User: How can an antibody grip a site where greasy side chains sit among charged ones, so that covering the former risks burying the latter? The target is the FAD assembly factor SdhE from Gammaproteobacteria.

Target sequence: MDYNTGMLSEIAYKKLLWHSRRGMWELDILLLPFAEQQLLTLGESEQRLYERLLSEEDQDLFACLVERAVHPDPELQALVVKIREFSKSGVKRPH

Starting Fv: VH: EVQLVQSGAEVKKPGSSVKVSCKASGGEFSRSTISWVRQAPGQGLEWMGGILLALDFTNYAQKFQGRVTITADESTSTAYMELSSLRSEDTAVYYCARVQGPTRNYAFDSWGQGTLVTVSS VL: NFMLTQPHSVSESPGKTVTISCTRSSGDDFYDNIYWYQQRPGSAPTTVIYRDDEPSSGVPDRFSGSIDSSSNSASLTISGLKTEDEADYYCQSVENGMIYTVFGGGTKLTVL

Modelled complex:
Amino acid sequence: MDYNTGMLSEIAYKKLLWHSRRGMWELDILLLPFAEQQLLTLGESEQRLYERLLSEEDQDLFACLVERAVHPDPELQALVVKIREFSKSGVKRPH
Amino acid sequence: EVQLVQSGAEVKKPGSSVKVSCKASGGEFSRSTISWVRQAPGQGLEWMGGILLALDFTNYAQKFQGRVTITADESTSTAYMELSSLRSEDTAVYYCARVQGPTRNYAFDSWGQGTLVTVSS
Amino acid sequence: NFMLTQPHSVSESPGKTVTISCTRSSGDDFYDNIYWYQQRPGSAPTTVIYRDDEPSSGVPDRFSGSIDSSSNSASLTISGLKTEDEADYYCQSVENGMIYTVFGGGTKLTVL
């Protein structure tokens, strides 16, 4: 359990980075750069939404992130859009 | 079951270009990653680059950057690899290989039969 | 931006066990995403081990993979060695967050 009250703790962030690696090209390319470069700039509520998004099954993430199906939760859908828009900027993972 | 069928062998002169095709049958082409891997005579496998069709995203090995172009035509379920400014050391068998998404692994689950490209004067 | 190093060759007698190593050079991350391919002479490679240490369809159970994080290496183990196992074996790994893959230099397995 994270001993901090927010999603900004070093341990909590490292766990989110780890879970952003889904083991498939499509999701890794969308999620890893976002987690590395954008997640910490978001407010606490959006960071919690990101954690909720990562709890989804990979098939469902693929549908909404890659194939553009609309996620039924409007708050998660707004985050999905933000992730896709960040990827369109052409930013590559630093490594 | 997915099959990858490549275009036939080619003989090319130094300085020219070659374009190899890889037609996929079966599976979901639009959800595939298609990589190109070559193997010179007596040598190991060498990854050249790949295309992620669902995102239209392409990356190349540094060695081939500027000489290789990988494309795909979804209407024919065909990927292409073009290598320009050919030299004798580009003589190799060129394979296409596929990862079918969405799956939680990066292993190539299908390989084409290979296309021999011979570069000689 | 990493390399995978394999022994050039290994040999062993039928019925015995052989292990082929694959060592990743230093880098940011070492992931459990090492894959193994068999290539018989004149043929395209075929996949023998997936990431989660499971043989691909049609591969005998005597093929197994393992990962040793402390030595930054992976191993392909073939038990009950048969003459038809004589082939070249390649390890492969990827870099997450981009389409990028690396093959080891290959290991020629000779069954004496």
């Amino acid at each position: 359990m994270d001993y901090n009250t927010g999603m900004l703790s070093e341990i909590a962030y490292k766990k989110l980075l780890w879970h952003s690696r889904r083991g498939m090209w499509e999701l890794d390319i969308l999620l890893l750069p976002f987690a590395e470069q954008q997640l910490l700039t978001l407010g606490e509520s959006e960071q919690r939404l990101y954690e909720r998004l990562l709890s989804e099954e990979d098939q469902d993430l693929f549908a909404c992130l890659v194939e553009r199906a609309v996620h039924p939760d409007p708050e998660l859908q707004a985050l999905v859009v933000k992730i896709r828009e960040f990827s369109k900027s052409g930013v590559k993972r630093p490594h | 079951e997915v099959q990858l069928v490549q275009s036939g062998a080619e003989v090319k002169k130094p300085g020219s270009s070659v374009k190899v095709s890889c037609k996929a049958s079966g599976g979901e082409f639009s959800r595939s990653t298609i990589s190109w891997v070559r193997q010179a005579p007596g040598q190991g496998l060498e990854w050249m680059g790949g295309i992620l069709l669902a995102l239209d995203f392409t990356n190349y090995a540094q060695k081939f950057q500027g000489r290789v172009t990988i494309t795909a035509d979804e209407s024919t379920s065909t990927a292409y690899m073009e290598l320009s400014s050919l030299r004798s050391e580009d003589t190799a068998v060129y394979y296409c290989a596929r990862v079918q998404g969405p799956t939680r692994n990066y292993a190539f689950d299908s390989w084409g039969q290979g296309t021999l490209v011979t570069v000689s004067s | 931006n990493f390399m995978l190093t394999q022994p050039h060759s290994v040999s062993e007698s039928p019925g015995k066990t052989v292990t082929i190593s694959c060592t990743r050079s230093s880098g940011d991350d070492f992931y459990d995403n090492i894959y193994w391919y068999q290539q018989r002479p004149g043929s395209a490679p075929t996949t023998v081990i997936y990431r989660d240490d499971e043989p691909s369809s049609g591969v005998p159970d005597r093929f197994s993979g393992s990962i040793d994080s402390s030595s930054n290496s992976a191993s392909l183990t073939i038990s009950g060695l048969k003459t038809e196992d004589e082939a070249d074996y390649y390890c492969q790994s990827v870099e997450n967050g981009m389409i990028y893959t690396v093959f080891g230099g290959g290991t020629k397995l000779t069954v004496l």

Expert: It needs both nonpolar packing and polar partners. At the start, heavy T33, L52 and Y106 and light V94 and I99 surround target W25, while heavy R31 forms a salt bridge with target E67. All structures and binding outcomes here are computed, not measured. Numbering is sequential along each chain, and residues not marked heavy or light are the target's.

User: Is heavy N105->P with heavy Y106->W and light Y31->F an upgrade over the starting baseline?

Expert: No, it's a large predicted downgrade. In the baseline's CDR-H3, heavy N105 makes a backbone hydrogen bond with G23, and heavy Y106 lies against G23, M24 and W25 while bonding to D28 and the M24 backbone. Light Y31 has no consistent contact. The variant cannot be placed reliably. Proline lacks a backbone NH and tryptophan a hydroxyl, but no single substitution can be blamed.

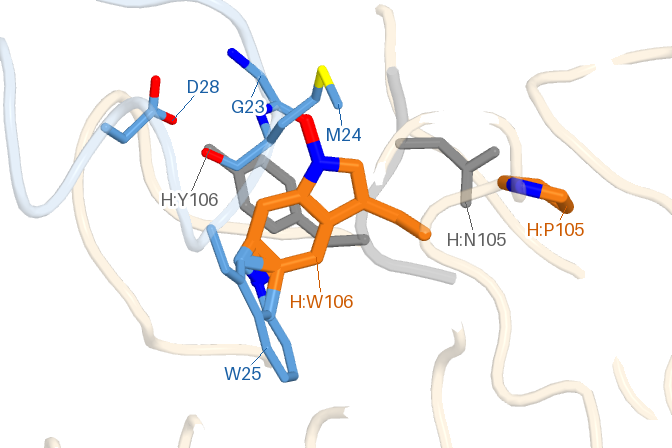
Heavy Y106->W and N105->P near target G23, M24, W25 and D28, with old side chains gray, new ones orange and target residues blue. These views use one predicted model apiece and draw its polar contacts as dashes; only those that persist from model to model count as bonds in the text.

User: Would light Y100->I raise or lower binding?

Expert: Neither; predicted binding is about unchanged, so the baseline stays. Both side chains only graze W25 from CDR-L3, suggesting little to lose.

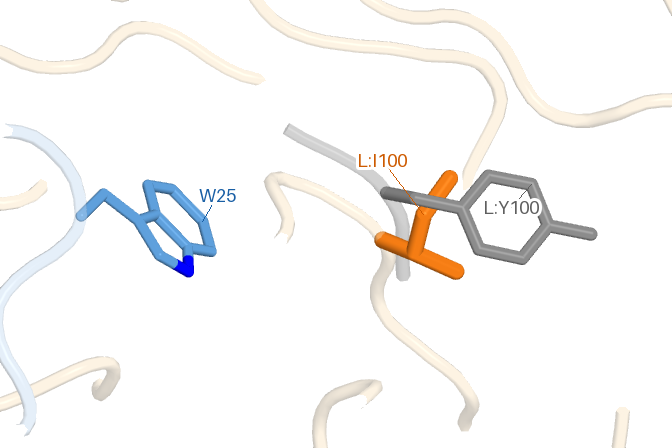
Light Y100->I beside target W25.

User: Is light I99->L neutral?

Expert: No, it's predicted to be strongly beneficial, and becomes the baseline. Isoleucine contacts W25 and I29; leucine keeps only W25, while light Y31 in CDR-L1 gains contact with W18. The loops may settle differently, though the local contacts don't explain such a gain.

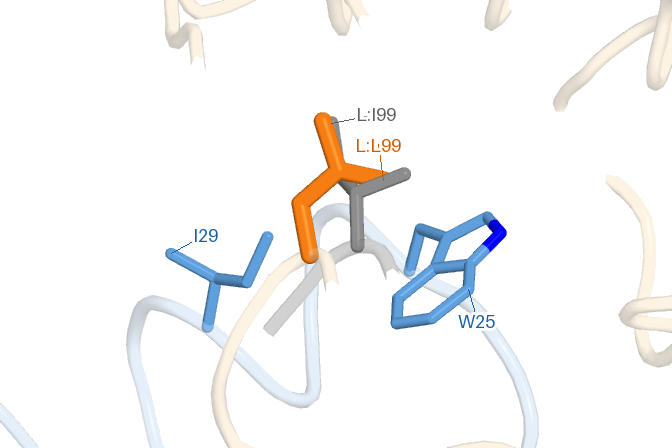
Light I99->L beside target W25 and I29.

User: Does heavy Y106->D make a weaker binder?

Expert: Yes, much weaker in the prediction. Tyrosine covers G23 and W25 and hydrogen-bonds to D28. Aspartate holds no lasting contact, and heavy P102 loses M24. A short acid probably can neither replace the ring nor partner the acidic D28.

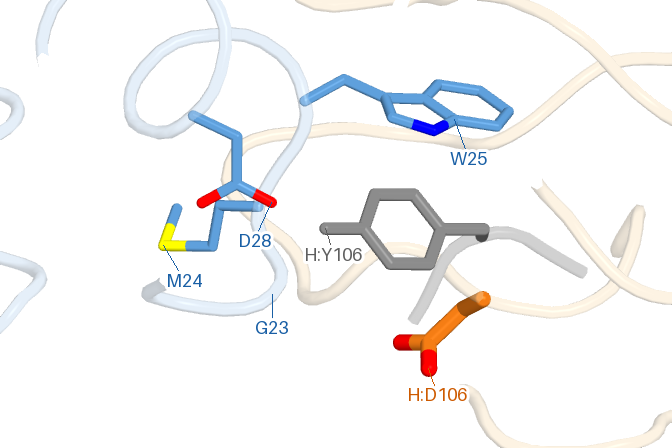
Heavy Y106->D with target G23, M24, W25 and D28.

User: Does heavy L55->R retain less affinity than the baseline?

Expert: Yes, far less, as modelled. This CDR-H2 leucine nestles against E26, I29, L30 and V66. Arginine keeps only L30 and bonds to S87, while the light M98 backbone gains a bond to W25. These apparently cannot repay the lost packing.

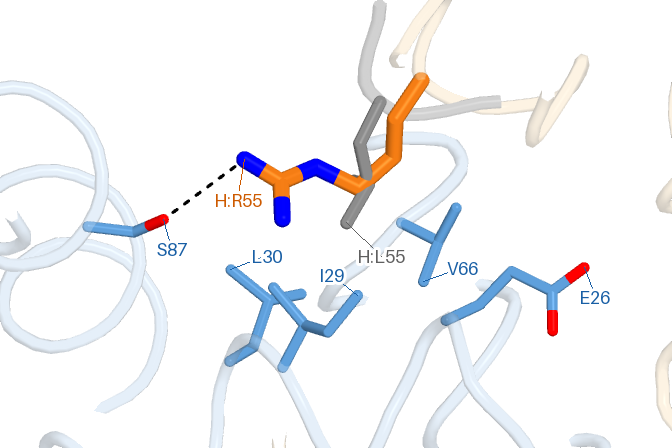
Heavy L55->R with target E26, I29, L30, V66 and S87.

User: Is heavy A54->Y with heavy T103->Y and light Y100->I an upgrade?

Expert: No, it's a predicted downgrade. Glancing contacts become firmer: heavy Y54 meets F62, V66 and E67, bonding to the last, and heavy Y103 meets M24 and F62. Light I100 stays peripheral. Heavy Y106 gains a bond to the W25 backbone, but it and heavy N105 lose their G23 contacts, and heavy P102 loses M24. The added bulk may displace CDR-H3.

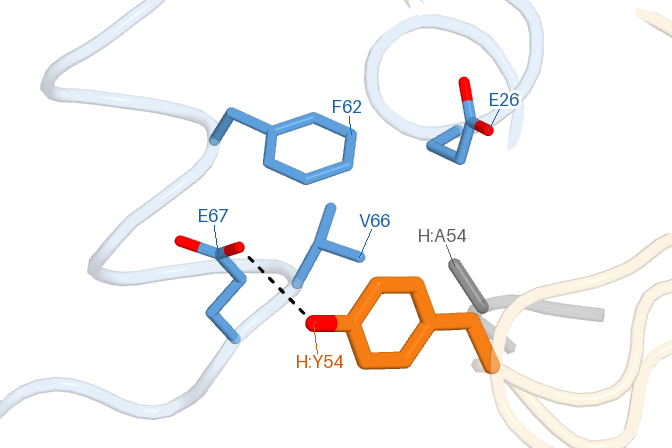
Heavy A54->Y with target E26, F62, V66 and E67.

User: Would heavy V99->M raise or lower binding?

Expert: Neither; it's expected to stay about level. Valine skims W25 from CDR-H3 and the longer methionine rests against it, but the closer contact brings no evident benefit, so valine stays.

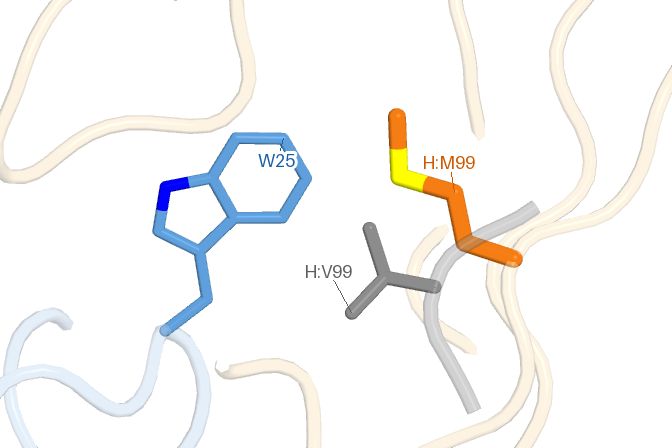
Heavy V99->M beside target W25.

User: Is light G97->K a neutral substitution?

Expert: Yes, it's computed as neutral, and isn't kept. Glycine only brushes the target, whereas lysine contacts L32 and forms a salt bridge with E36. The light E95 and M98 backbones also gain bonds to W25. The cost of shedding water may offset these polar gains.

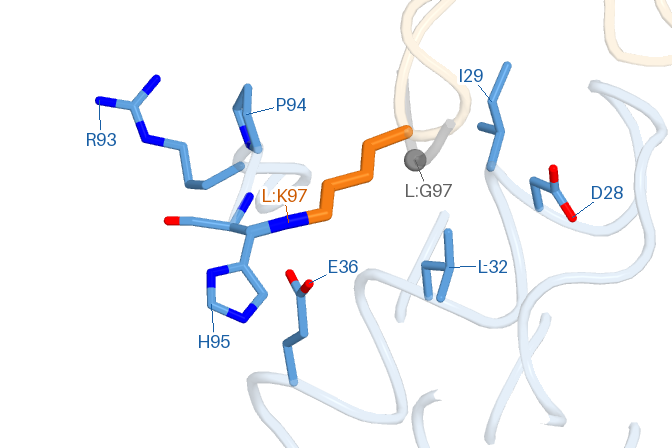
Light G97->K with nearby target residues, including L32 and E36.

User: Does light L99->V weaken binding?

Expert: No, it's predicted to be equivalent, and leucine stays. Valine keeps W25 and adds I29. Heavy T33, A54 and P102 gain contacts with E26, F62 and Q59 respectively, while heavy L55 loses L30. Since valine shares isoleucine's branching near the backbone and its I29 contact, neither feature explains isoleucine's poorer showing.

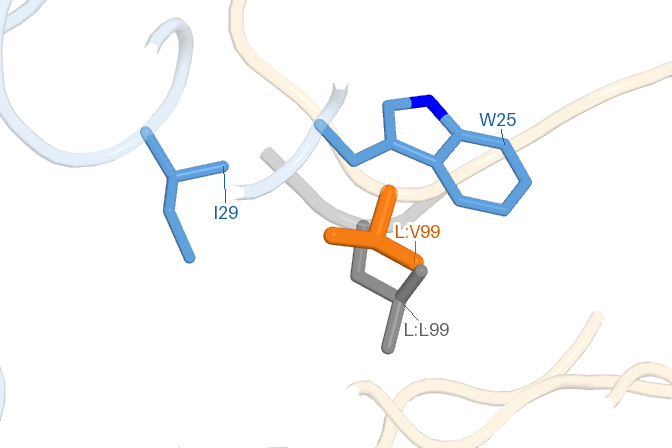
Light L99->V beside target W25 and I29.

User: Does the design with heavy L55->R, heavy N105->H and light S26->W retain less affinity?

Expert: Yes, far less is predicted. Arginine again trades most of leucine's packing for an S87 bond. Histidine preserves the backbone bond to G23, light position 26 remains unengaged, and light N96 loses its packing against R21. Arginine is the likeliest cause, given its effect alone.

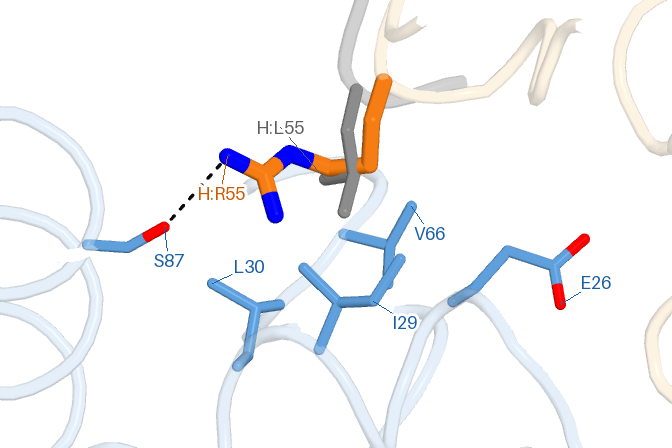
Heavy L55->R among target E26, I29, L30, V66 and S87.

User: Is light L99->K an upgrade?

Expert: No, it's a steep modelled downgrade. Lysine gives up leucine's contact with W25 and lies against R93. Losing nonpolar cover on the ring while approaching another positive charge plausibly explains it.

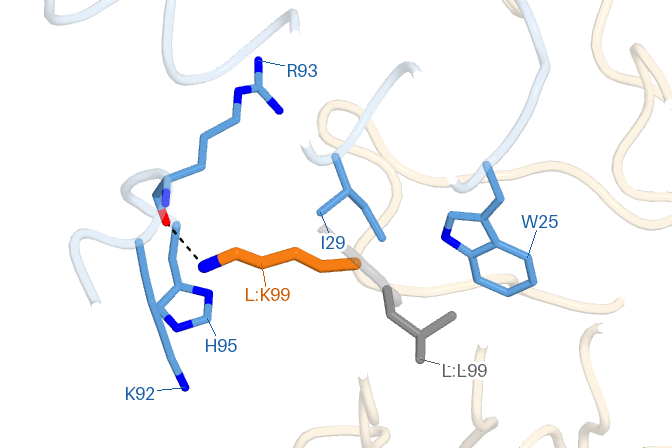
Light L99->K with target W25, I29, K92, R93 and H95.

User: Would heavy L55->E raise or lower binding?

Expert: Lower it sharply, by prediction. Glutamate keeps L30 and forms a salt bridge with R84, but loses E26, I29 and V66. With both charges faring badly, this position seems to need a nonpolar side chain.

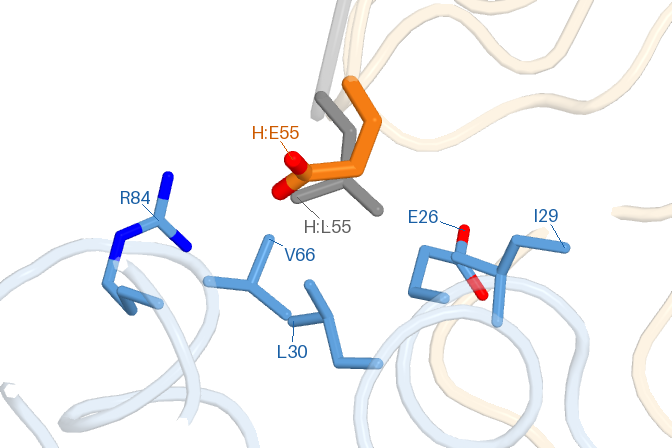
Heavy L55->E with target E26, I29, L30, V66 and R84.

User: Is light V94->L neutral?

Expert: Yes, neutral as modelled, so valine stays. Either residue leans on W25 from CDR-L3. The extra carbon appears tolerated, although heavy L55 loses I29.

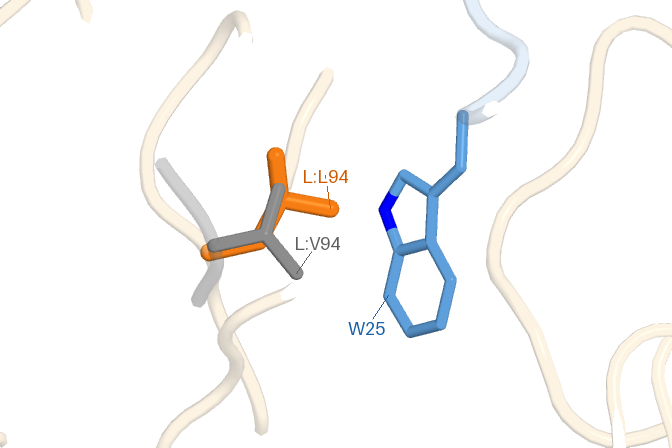
Light V94->L beside target W25.

User: Does heavy L52->I make a weaker binder?

Expert: Not weaker; it's predicted to be stronger, and becomes the baseline. Isoleucine keeps leucine's contacts with W25 and E26 and adds I29. Moving the branch probably fits CDR-H2 more snugly against this helix without adding bulk.

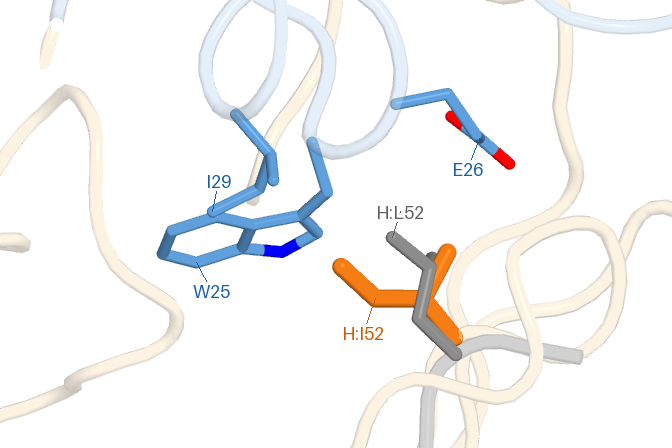
Heavy L52->I with target W25, E26 and I29.

User: Does heavy P102->G retain less affinity?

Expert: Yes, its predicted affinity is lower. Proline's packing against M24 and F62 gives way to backbone hydrogen bonds with E26 and Q59. Heavy V99 gains W25, but heavy I52 loses I29. In this setting, lost packing and a looser CDR-H3 may outweigh the new bonds.

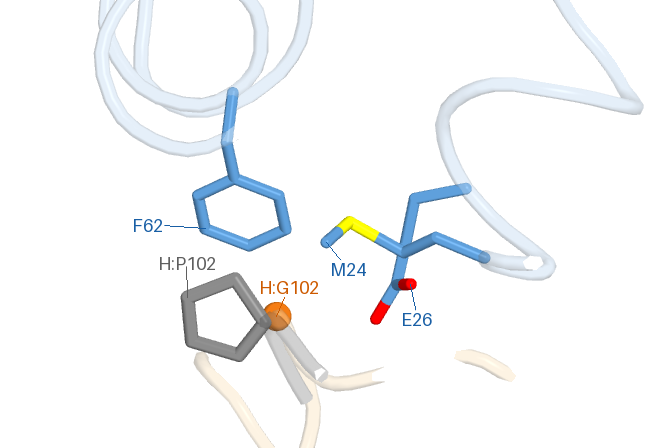
Heavy P102->G with target M24, E26 and F62.

User: Is heavy P102->G with light D29->I and light N96->Y an upgrade?

Expert: Yes, it's a predicted upgrade, and all three enter the baseline. Glycine only skirts M24, E26 and F62, and light position 29 has no stable contact before or after. Light Y96 keeps asparagine's R21 packing and backbone bond to R93, but drops its bond to D28. Because glycine alone does worse, one or both light substitutions probably supply the benefit, perhaps jointly with it. The contacts don't show how.

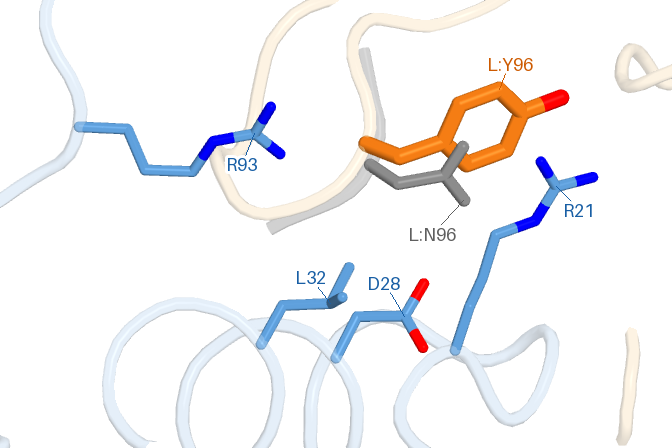
Light N96->Y with target R21, D28, L32 and R93.

User: Would heavy G101->I raise or lower binding?

Expert: Lower it, the prediction says. Glycine hardly reaches E26, whereas isoleucine presses on E26 and F62, and its CDR-H3 neighbours gain contacts with M24, W25 and E26. However, heavy T33 loses W25, and heavy I52 loses W25 and E26. The new side chain may pry apart more valuable packing.

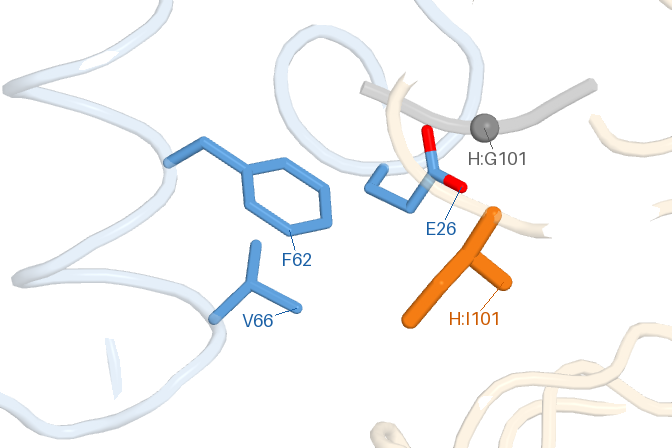
Heavy G101->I with target E26, F62 and V66.

User: Which design comes out best?

Expert: The one carrying heavy L52->I and P102->G with light D29->I, N96->Y and I99->L. It is predicted to bind far better than the start, with a confidently modelled interface.

Final Fv: VH: EVQLVQSGAEVKKPGSSVKVSCKASGGEFSRSTISWVRQAPGQGLEWMGGIILALDFTNYAQKFQGRVTITADESTSTAYMELSSLRSEDTAVYYCARVQGGTRNYAFDSWGQGTLVTVSS VL: NFMLTQPHSVSESPGKTVTISCTRSSGDIFYDNIYWYQQRPGSAPTTVIYRDDEPSSGVPDRFSGSIDSSSNSASLTISGLKTEDEADYYCQSVEYGMLYTVFGGGTKLTVL

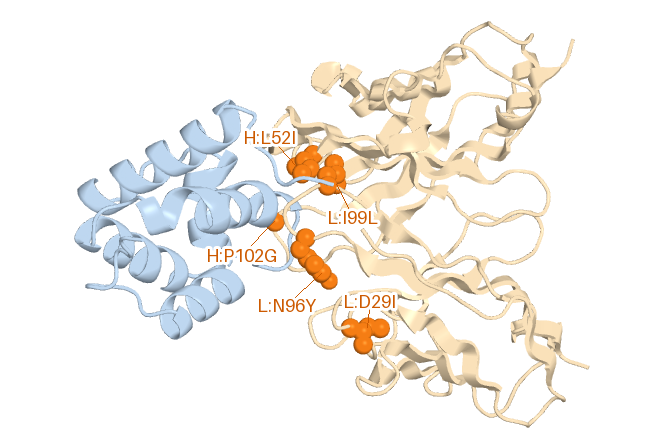
The final complex, with the target pale blue, the binder pale orange and side chains that differ from the start as orange spheres.

User: What does this target want from a binder?

Expert: The predictions favor a largely nonpolar enclosure for W25: isoleucine at heavy 52 and leucine or valine at light 94 and 99, supported by heavy T33 and V99. They favor leucine at heavy 55 against I29 and L30, and tyrosine at heavy 106, which both covers W25 and bonds to D28.

Around that core, heavy R31 pairs with E67, heavy R104 with D58 and the heavy N105 backbone with G23, while light Y31 and Y96 rest on W18 and R21, though none of these positions is varied alone.

The predictions disfavor charge at heavy 55, lysine at light 99, aspartate at heavy 106 and bulk at heavy 101. Glycine at heavy 102 is favored only alongside the accompanying light substitutions. Preserving the core packing appears to matter more than adding hydrogen bonds or salt bridges at its edge.